The target is a helix-turn-helix domain-containing protein from Alteromonas.

Target sequence: MKNEHQKNSLESTYVDLINSKQLSQSELRLYIIIYSSSQEAFANGQLYSPSQEALGHILGCSQPQISRGLKKLSELGLIDYKDYRHNGAKLCIPVKPESAAKILSLH

Starting antibody Fv, with heavy (HC) and light (LC) chains each numbered sequentially: VH: EVQLVESGGGLVQPGGSLRLSCAASGFTFSDYNMHWVRQAPGKGLEWVASITPRFGLTYYADSVKGRFTISADTSKNTAYLQMNSLRAEDTAVYYCARGSTPNSPTNRTSFDYWGQGTLVTVSS VL: DIQMTQSPSSLSASVGDRVTITCRASQSIFGFLAWYQQKPGKAPKLLIYSASSLESGVPSRFSGSRSGTDFTLTISSLQPEDFATYYCQQYLSDTLTFGQGTKVEIK

Backbone model:
């Protein structure tokens, strides 16, 4: 369990992400799902390489919407979307939320 | 040709400060991440700090957090390492290195080009 | 932090010998491993990235392989210019770590 100082820092980070005007609601949800899923995969000794169709099902978005969202997140630097393939999909490596908030505040 | 040239090393007393510079040429500076890696005399390599000039992110080894600050000036194609509160264990050759993957916001990289290093000696 | 343990710490070999150096990660790093060569008084030089990919300009006698968390650098026929210290480096984590090095000396 994190101490109270750590917990407060995470809350401030999420508030900064939510208040950012650089991401649409769906793009923010996409980043959050990618980050949480990547953490779970890593905890299980796995790389995170989701299909765009799977992300679409999770978020209620078409595959073209997901593709555009991944491109935007990658261009902003919120994810590192590498050609290193796993199960026929690109690896998707998100930056930490604190880094994402910093990136969004600089733009 | 890619070149990295470090400068600013020297002798400093414990608790003192130094600023290292890494002048880069032969590539689009803002497309690549820059790193500092050090090597104590007779010892192995230790990663110190990194900066992503395109995305404005920085990364630090735990041993230097709060004491060292990495920065970059893209107009001068130069990375810097400001070293404060220096300790004897900071004595090393400091190399600057270029990350192999362009336009990466993470620090997950190998180093494809290195400078020749600059010696920092922290001694009374 | 991900610890990288190299073996042996040093070895002696003759020109023409097949040399094998190993590096073990404290956890799975998948293929996120690089090998470097360092000669006395010189900067390291990248040999292998992605566990097995040969950097441009590196002689084909160098090769890298992976078995689980064990990584191997092989020099198929040692040359006079190959007497150096070799380091592995993991880059799965944002906290980058090196092995302690393996010195290859002339017999």
């Amino acid at each position: 369990m994190k101490n109270e100082h750590q917990k407060n820092s995470l809350e401030s980070t999420y508030v900064d992400l939510i208040n950012s005007k650089q991401l649409s609601q769906s793009e923010l949800r996409l980043y959050i799902i990618i980050y949480s899923s990547s953490q779970e995969a890593f905890a299980n000794g796995q790389l995170y390489s989701p299909s765009q169709e799977a992300l679409g099902h999770i978020l209620g978005c078409s595959q073209p919407q997901i593709s555009r969202g991944l491109k935007k997140l990658s261009e902003l630097g919120l994810i590192d979307y590498k050609d290193y393939r796993h199960n026929g999909a690109k690896l998707c490596i998100p930056v930490k939320p604190e880094s994402a908030a910093k990136i969004l505040s600089l733009h | 040709e890619v070149q990295l040239v470090e400068s600013g090393g020297g002798l400093v007393q414990p608790g003192g400060s130094l600023r290292l510079s890494c002048a880069a040429s032969g590539f689009t500076f803002s497309d690549y991440n820059m790193h500092w890696v050090r090597q104590a005399p007779g010892k192995g390599l230790e990663w110190v700090a990194s900066i992503t000039p395109r995305f404005g992110l920085t990364y630090y080894a735990d041993s230097v957090k709060g004491r060292f600050t990495i920065s970059a000036d893209t107009s001068k194609n130069t990375a810097y390492l400001q070293m404060n509160s220096l300790r004897a264990e900071d004595t090393a050759v400091y190399y600057c290195a270029r990350g192999s993957t362009p336009n990466s916001p993470t620090n997950r990289t190998s180093f494809d080009y290195w400078g020749q290093g600059t010696l920092v000696t922290v001694s009374s | 932090d991900i610890q990288m343990t190299q073996s042996p710490s040093s070895l002696s070999a003759s020109v023409g010998d097949r040399v094998t150096i190993t590096c073990r990660a404290s956890q799975s790093i998948f293929g996120f491993l690089a090998w470097y060569q360092q000669k006395p008084g010189k900067a390291p030089k990248l040999l292998i990235y992605s566990a097995s990919s040969l950097e441009s300009g590196v002689p084909s006698r160098f090769s890298g392989s992976r078995s689980g968390t064990d990584f191997t650098l092989t020099i198929s026929s040692l040359q006079p210019e190959d007497f150096a210290t070799y380091y592995c480096q993991q880059y799965l984590s944002d906290t980058l770590t090196f092995g302690q090095g393996t010195k290859v000396e002339i017999k």

All structures and effects described here are computational predictions, and none has been checked by experiment.

Step 1 introduces HC F55A and HC P105L. In the starting design, HC F55 rests against target L76 and G77, and HC P105 against target G77, D80 and V95. The pair is predicted to impair binding severely and is discarded. The variant cannot be placed reliably on the target. Losing the aromatic ring or the rigid proline could each disturb the fit around target G77, but their effects are not separable.

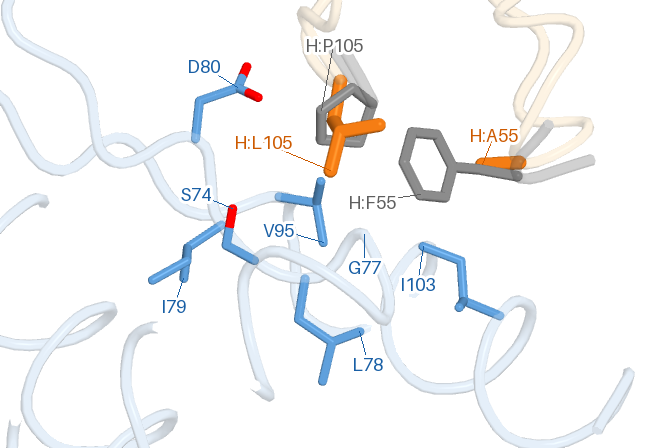
HC P105L and HC F55A near target G77, D80 and V95, with old side chains in gray, new ones in orange and target residues in blue. In every panel, a dashed line is a polar contact in that particular model; the discussion ignores those that don't recur across predictions.

Step 2 combines HC L57Y, HC T101V and LC F30L. HC L57 contacts target S99, K102 and I103, HC T101 grazes target K82, and LC F30 covers target G45, Q46 and L47. The variant ranks far worse than the parent sequence. No dependable complex emerges, so contacts cannot show which mutation is responsible.

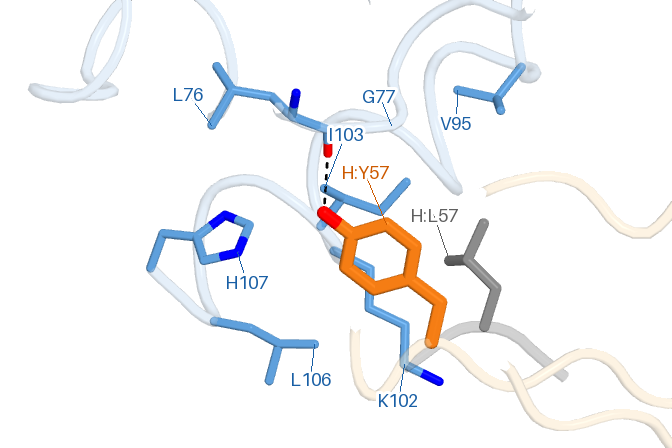
HC L57Y with target V95, K102, I103 and L106.

Step 3 tests HC L57M, changing the CDR-H2 leucine that lies against the target helix at S99, K102 and I103. The predicted effect is negative. Methionine reaches the same residues and LC F30 gains target F42, but the backbone hydrogen bond from HC G56 to target K102 disappears. The more flexible side chain may seat the loop less precisely.

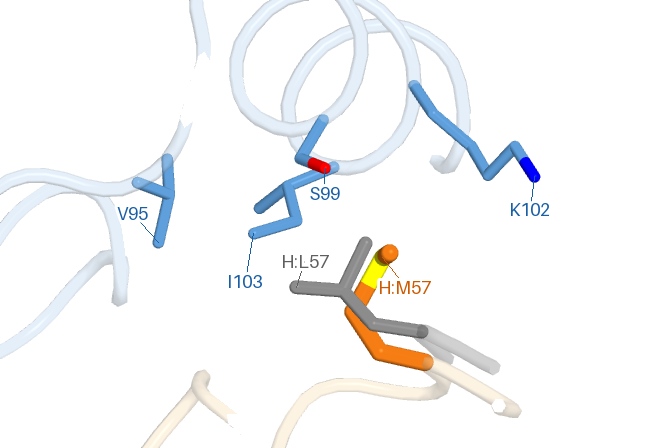
HC L57M beside target S99, K102 and I103.

Step 4 pairs HC R108F with LC F32N. The arginine contacts target I93, and the original phenylalanine lies over target L47, Y84 and L91. The combination is predicted to be deleterious. HC F108 retains target I93, whereas LC N32 only brushes target L47. A small polar amide probably covers this hydrophobic patch poorly, although losing the arginine may also contribute.

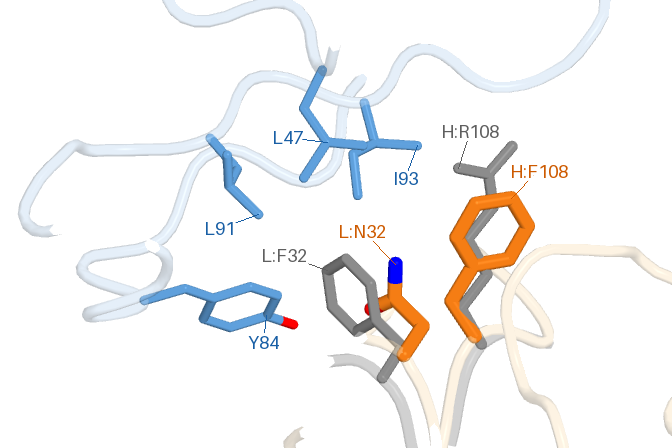
LC F32N and HC R108F with target L47, Y84, L91 and I93.

Step 5 makes HC L57I, at the leucine facing target S99, K102 and I103. This variant ranks worse. Isoleucine keeps only target I103, suggesting that branching close to the backbone fits the helix less well despite similar hydrophobicity.

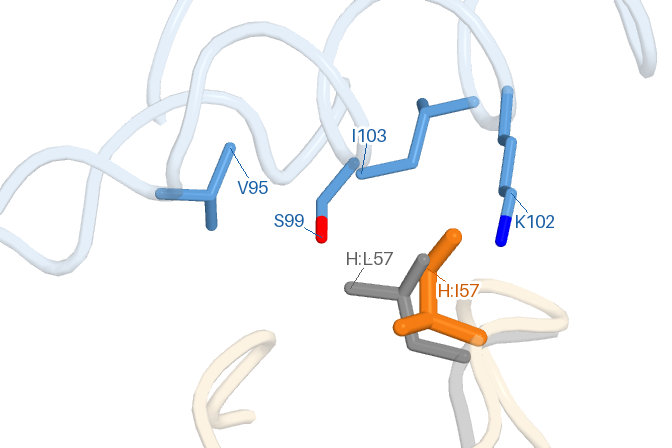
HC L57I near target V95, S99, K102 and I103.

In step 6, LC F30I replaces the ring that spans target loop residues G45, Q46 and L47. The mutation is predicted to impair binding. Only the contact with target L47 survives, probably because a compact, branched side chain cannot lie along the loop as a flat ring does.

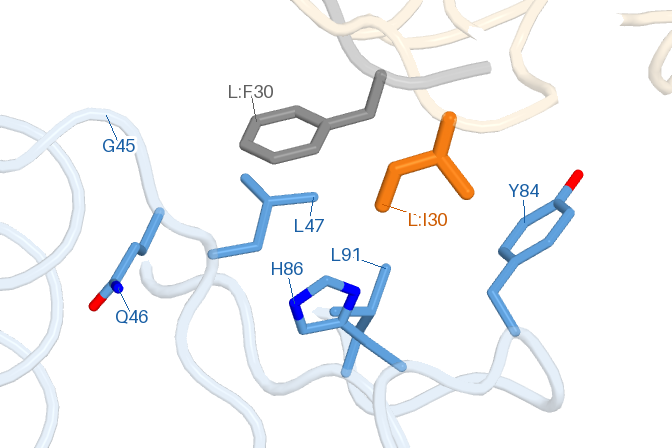
LC F30I beside target G45, Q46 and L47.

Step 7 joins HC L57M, at the contact with target S99, K102 and I103, to LC Q27V, where glutamine lightly touches target F42. The predicted effect is strongly negative, and the starting design remains the parent sequence. HC M57 holds only target I103, HC G56 again loses its hydrogen bond, and LC V27 makes no persistent contact. Since the drop exceeds that of step 3, the valine appears to add a cost.

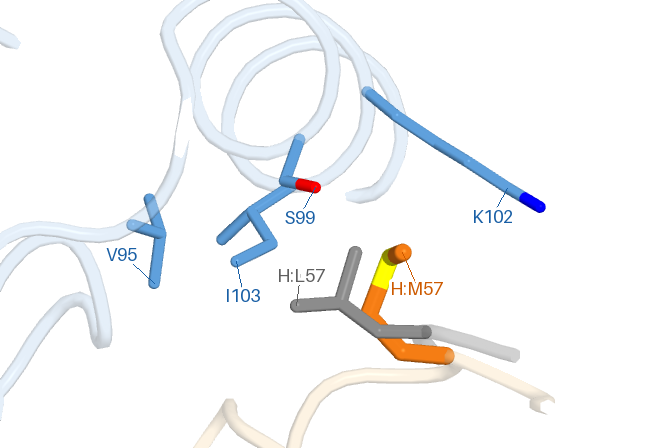
HC L57M with target V95, S99, K102 and I103.

Step 8 introduces LC Q27R and LC G31W in CDR-L1. The glutamine grazes target F42, and the glycine has no stable partner. The pair is predicted to improve binding and enters the parent sequence. LC R27 lies against target F42 and hydrogen-bonds to its backbone, while LC W31 meets target L47, H86 and L91. HC L57 loses contact with target K102. Both larger side chains seem to reach underused surface, and neither can be credited alone.

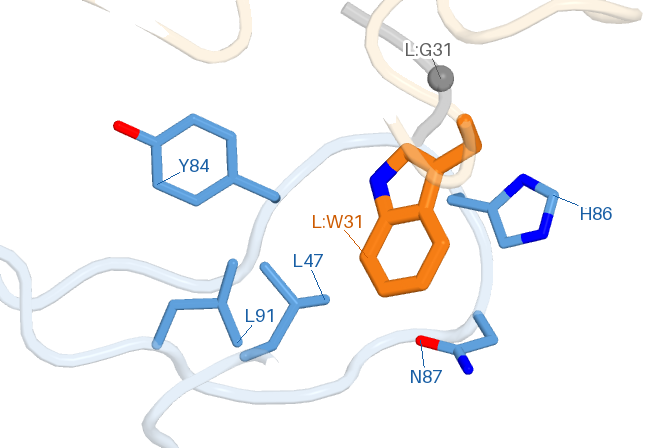
LC G31W among target L47, Y84, H86 and L91.

Step 9 applies HC P102L, LC F30R and LC S52G. HC P102 skims target K82, LC F30 now contacts target Q46 and L47, and LC S52 has no regular partner. The variant ranks far worse and yields no trustworthy binding geometry. A charge beside hydrophobic target L47, or a loop loosened by the other mutations, could be responsible, but both explanations are speculative.

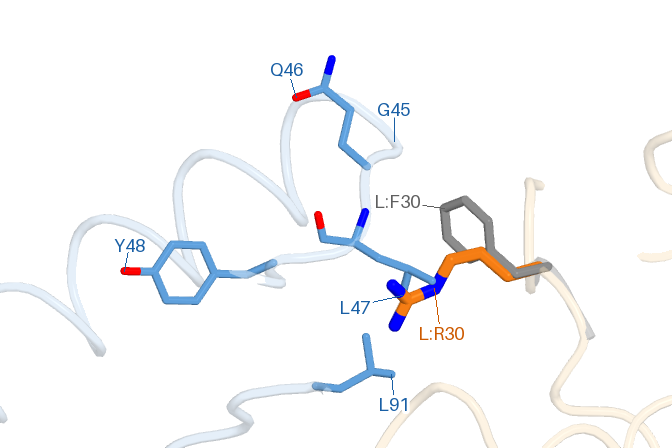
LC F30R overlaid on the parent sequence's pose, near target G45, Q46 and L47.

Step 10 combines HC N103D, HC S104V and LC S50A. The HC N103 backbone hydrogen-bonds to target K82, HC S104 hydrogen-bonds to target D80, and LC S50 makes no lasting contact. The set is predicted to be deleterious and is dropped. HC V104 touches target D80 and K82 without a hydrogen bond, and HC D103 scarcely reaches target K82. Elsewhere, HC G56 and LC R27 lose their hydrogen bonds and LC F32 loses target Y84, while HC T101 gains target Y84 and LC W31 gains target R85. Removing the hydroxyl that faces the target carboxylate is a plausible cause.

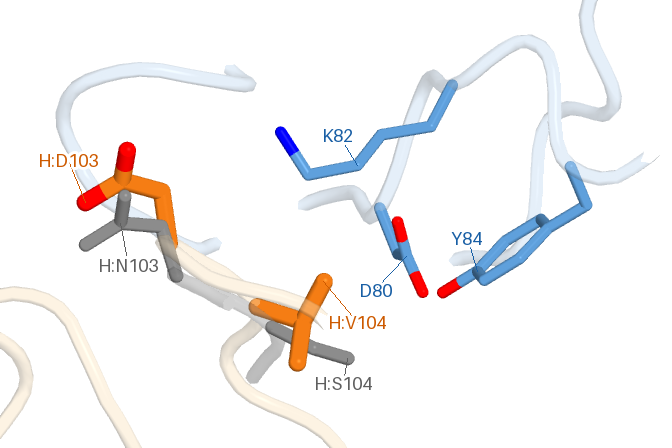
HC S104V and HC N103D with target D80, K82 and Y84.

Step 11 tests HC T106I, at a CDR-H3 threonine in marginal contact with target D80, I93 and V95. The predicted effect is positive, and the mutation is carried forward. Isoleucine settles against target D80 and I93, and LC W31 gains target R85, although LC R27 loses its hydrogen bond. The larger nonpolar side chain likely fills space beside target I93 that threonine leaves open.

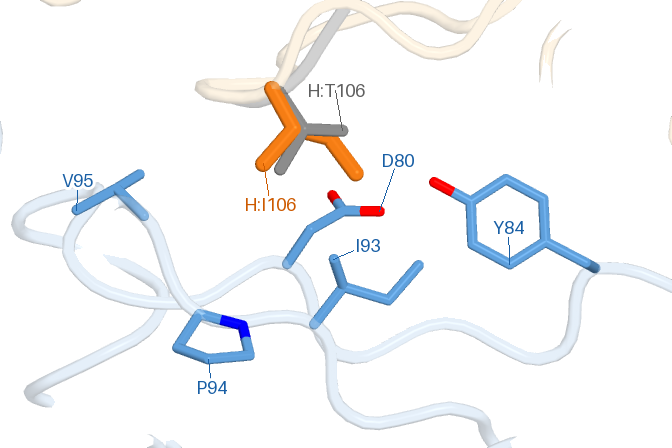
HC T106I near target D80, I93 and V95.

Step 12 makes HC F55Y, HC S104T and HC I106F. In the parent sequence, HC F55 contacts target L76 and G77, HC S104 only brushes target D80 and K82, and HC I106 contacts target D80 and I93. Together the mutations are predicted to impair binding greatly and are not kept. HC Y55 keeps its partners, HC T104 hydrogen-bonds to target D80, HC F106 adds target P94 and V95, and HC L57 regains target K102. However, HC P105 loses target D80 and LC F32 loses target L91. Added bulk may displace these residues, but the contacts do not readily explain so large a drop.

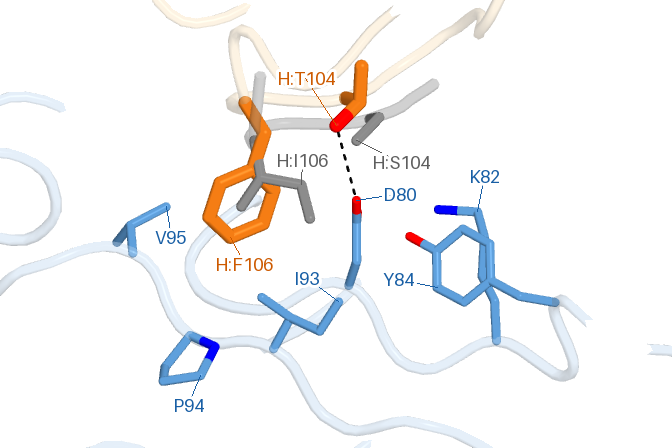
HC I106F and HC S104T with target D80, I93, P94 and V95.

Step 13 introduces HC R54K, HC N107P and LC L92M. HC R54 grazes target E75, HC N107 has no consistent contact, and LC L92 sits against target F42. The variant ranks better and becomes the parent sequence. LC M92 bridges target F42 and L47, HC L57 gains target V95, and LC R27 recovers its hydrogen bond. Neither new HC residue steadily engages the target. The reach of methionine may help, as may stiffening of CDR-H3 by proline, but neither is tested alone.

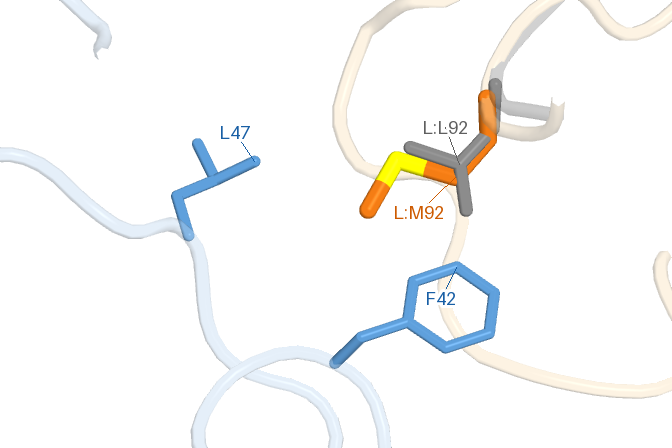
LC L92M beside target F42 and L47.

In step 14, HC R108S shortens an arginine that now makes only glancing contact with target I93. The change is predicted to be strongly deleterious. Serine has no stable partner, HC L57 loses target V95, HC I106 loses target D80, and LC F32 loses target L91. These scattered losses suggest that the arginine supports the arrangement of the loops, a role its direct contact understates.

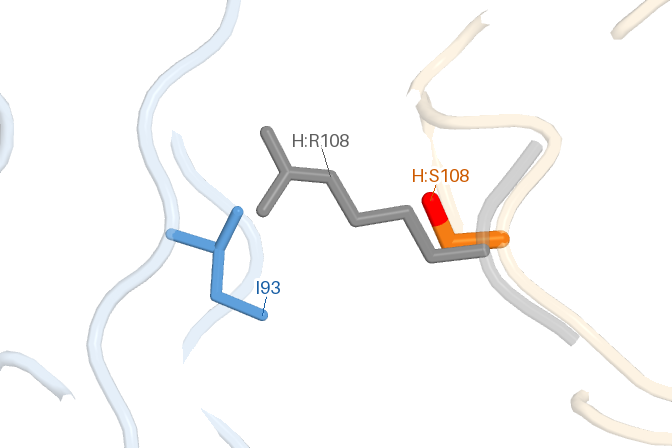
HC R108S with target I93.

Step 15 isolates HC N103D, at the residue whose backbone hydrogen-bonds to target K82. The mutation is predicted to be neutral, and the parent sequence is unchanged. The bond persists, as expected for a main-chain interaction, and the negative charge brings no evident gain near the lysine. This points toward the other mutations in step 10, although the background differs.

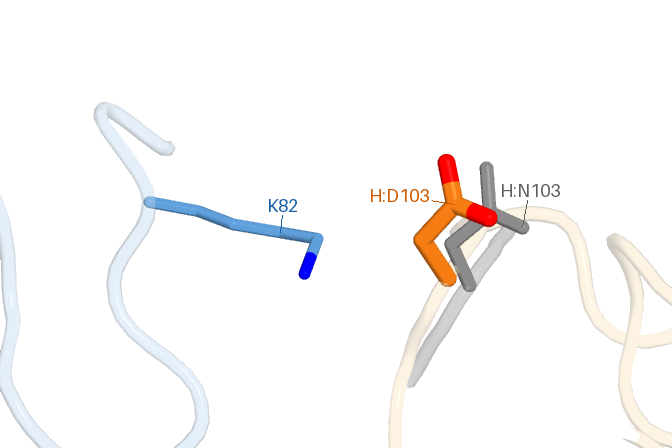
HC N103D next to target K82.

Step 16 pairs HC L57I with HC S104H. The leucine contacts target V95, S99 and I103, and the serine hydrogen-bonds to target D80. The predicted effect is strongly negative, and no reliable complex is obtained. HC L57I is already unfavorable in step 5, and histidine may be too large for the serine's site.

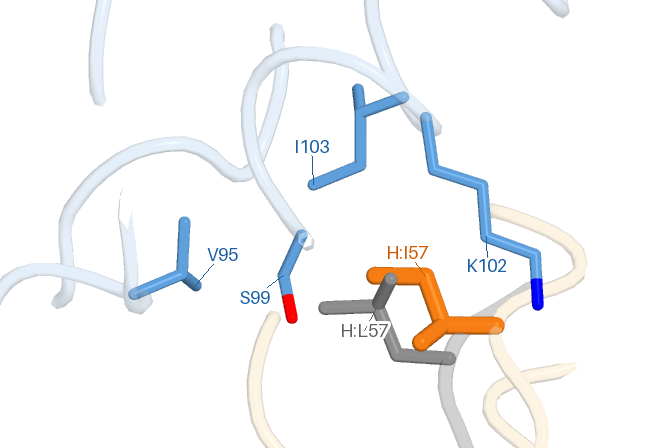
HC L57I alongside target V95, S99 and I103.

The best design is that of step 13, which ranks far better than the start. It carries HC R54K, HC T106I, HC N107P, LC Q27R, LC G31W and LC L92M, and its interface is modelled with confidence.

Final sequence: VH: EVQLVESGGGLVQPGGSLRLSCAASGFTFSDYNMHWVRQAPGKGLEWVASITPKFGLTYYADSVKGRFTISADTSKNTAYLQMNSLRAEDTAVYYCARGSTPNSPIPRTSFDYWGQGTLVTVSS VL: DIQMTQSPSSLSASVGDRVTITCRASRSIFWFLAWYQQKPGKAPKLLIYSASSLESGVPSRFSGSRSGTDFTLTISSLQPEDFATYYCQQYMSDTLTFGQGTKVEIK

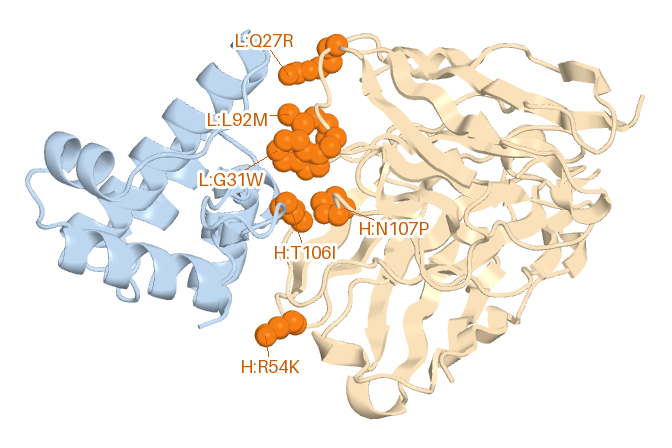
The final complex, with the target in pale blue, the binder in pale orange and side chains that differ from the start as orange spheres.

Against this target, the predictions favor broad aromatic coverage of the surface around target L47 and L91, supplied by LC F30, LC W31 and LC F32. Beside it, the long side chains of LC R27 and LC M92 reach target F42. Along the target strands, they favor a small hydrogen-bond donor at HC 104 for target D80, a retained HC P105, and a medium-sized aliphatic residue at HC 106 for target I93. HC 103 bonds to target K82 through its backbone and accepts asparagine or aspartate. Leucine is preferred at HC 57 against target S99 and I103, with HC F55 retained over target L76 and G77.

Single mutations argue against methionine or isoleucine at HC 57, isoleucine at LC 30, and serine in place of HC R108, however peripheral that arginine looks. With less certainty, because they occur only in combinations, the predictions also disfavor polar or charged replacements for LC F30 and LC F32, and extra bulk at HC 104 to 106 beyond that of the final design.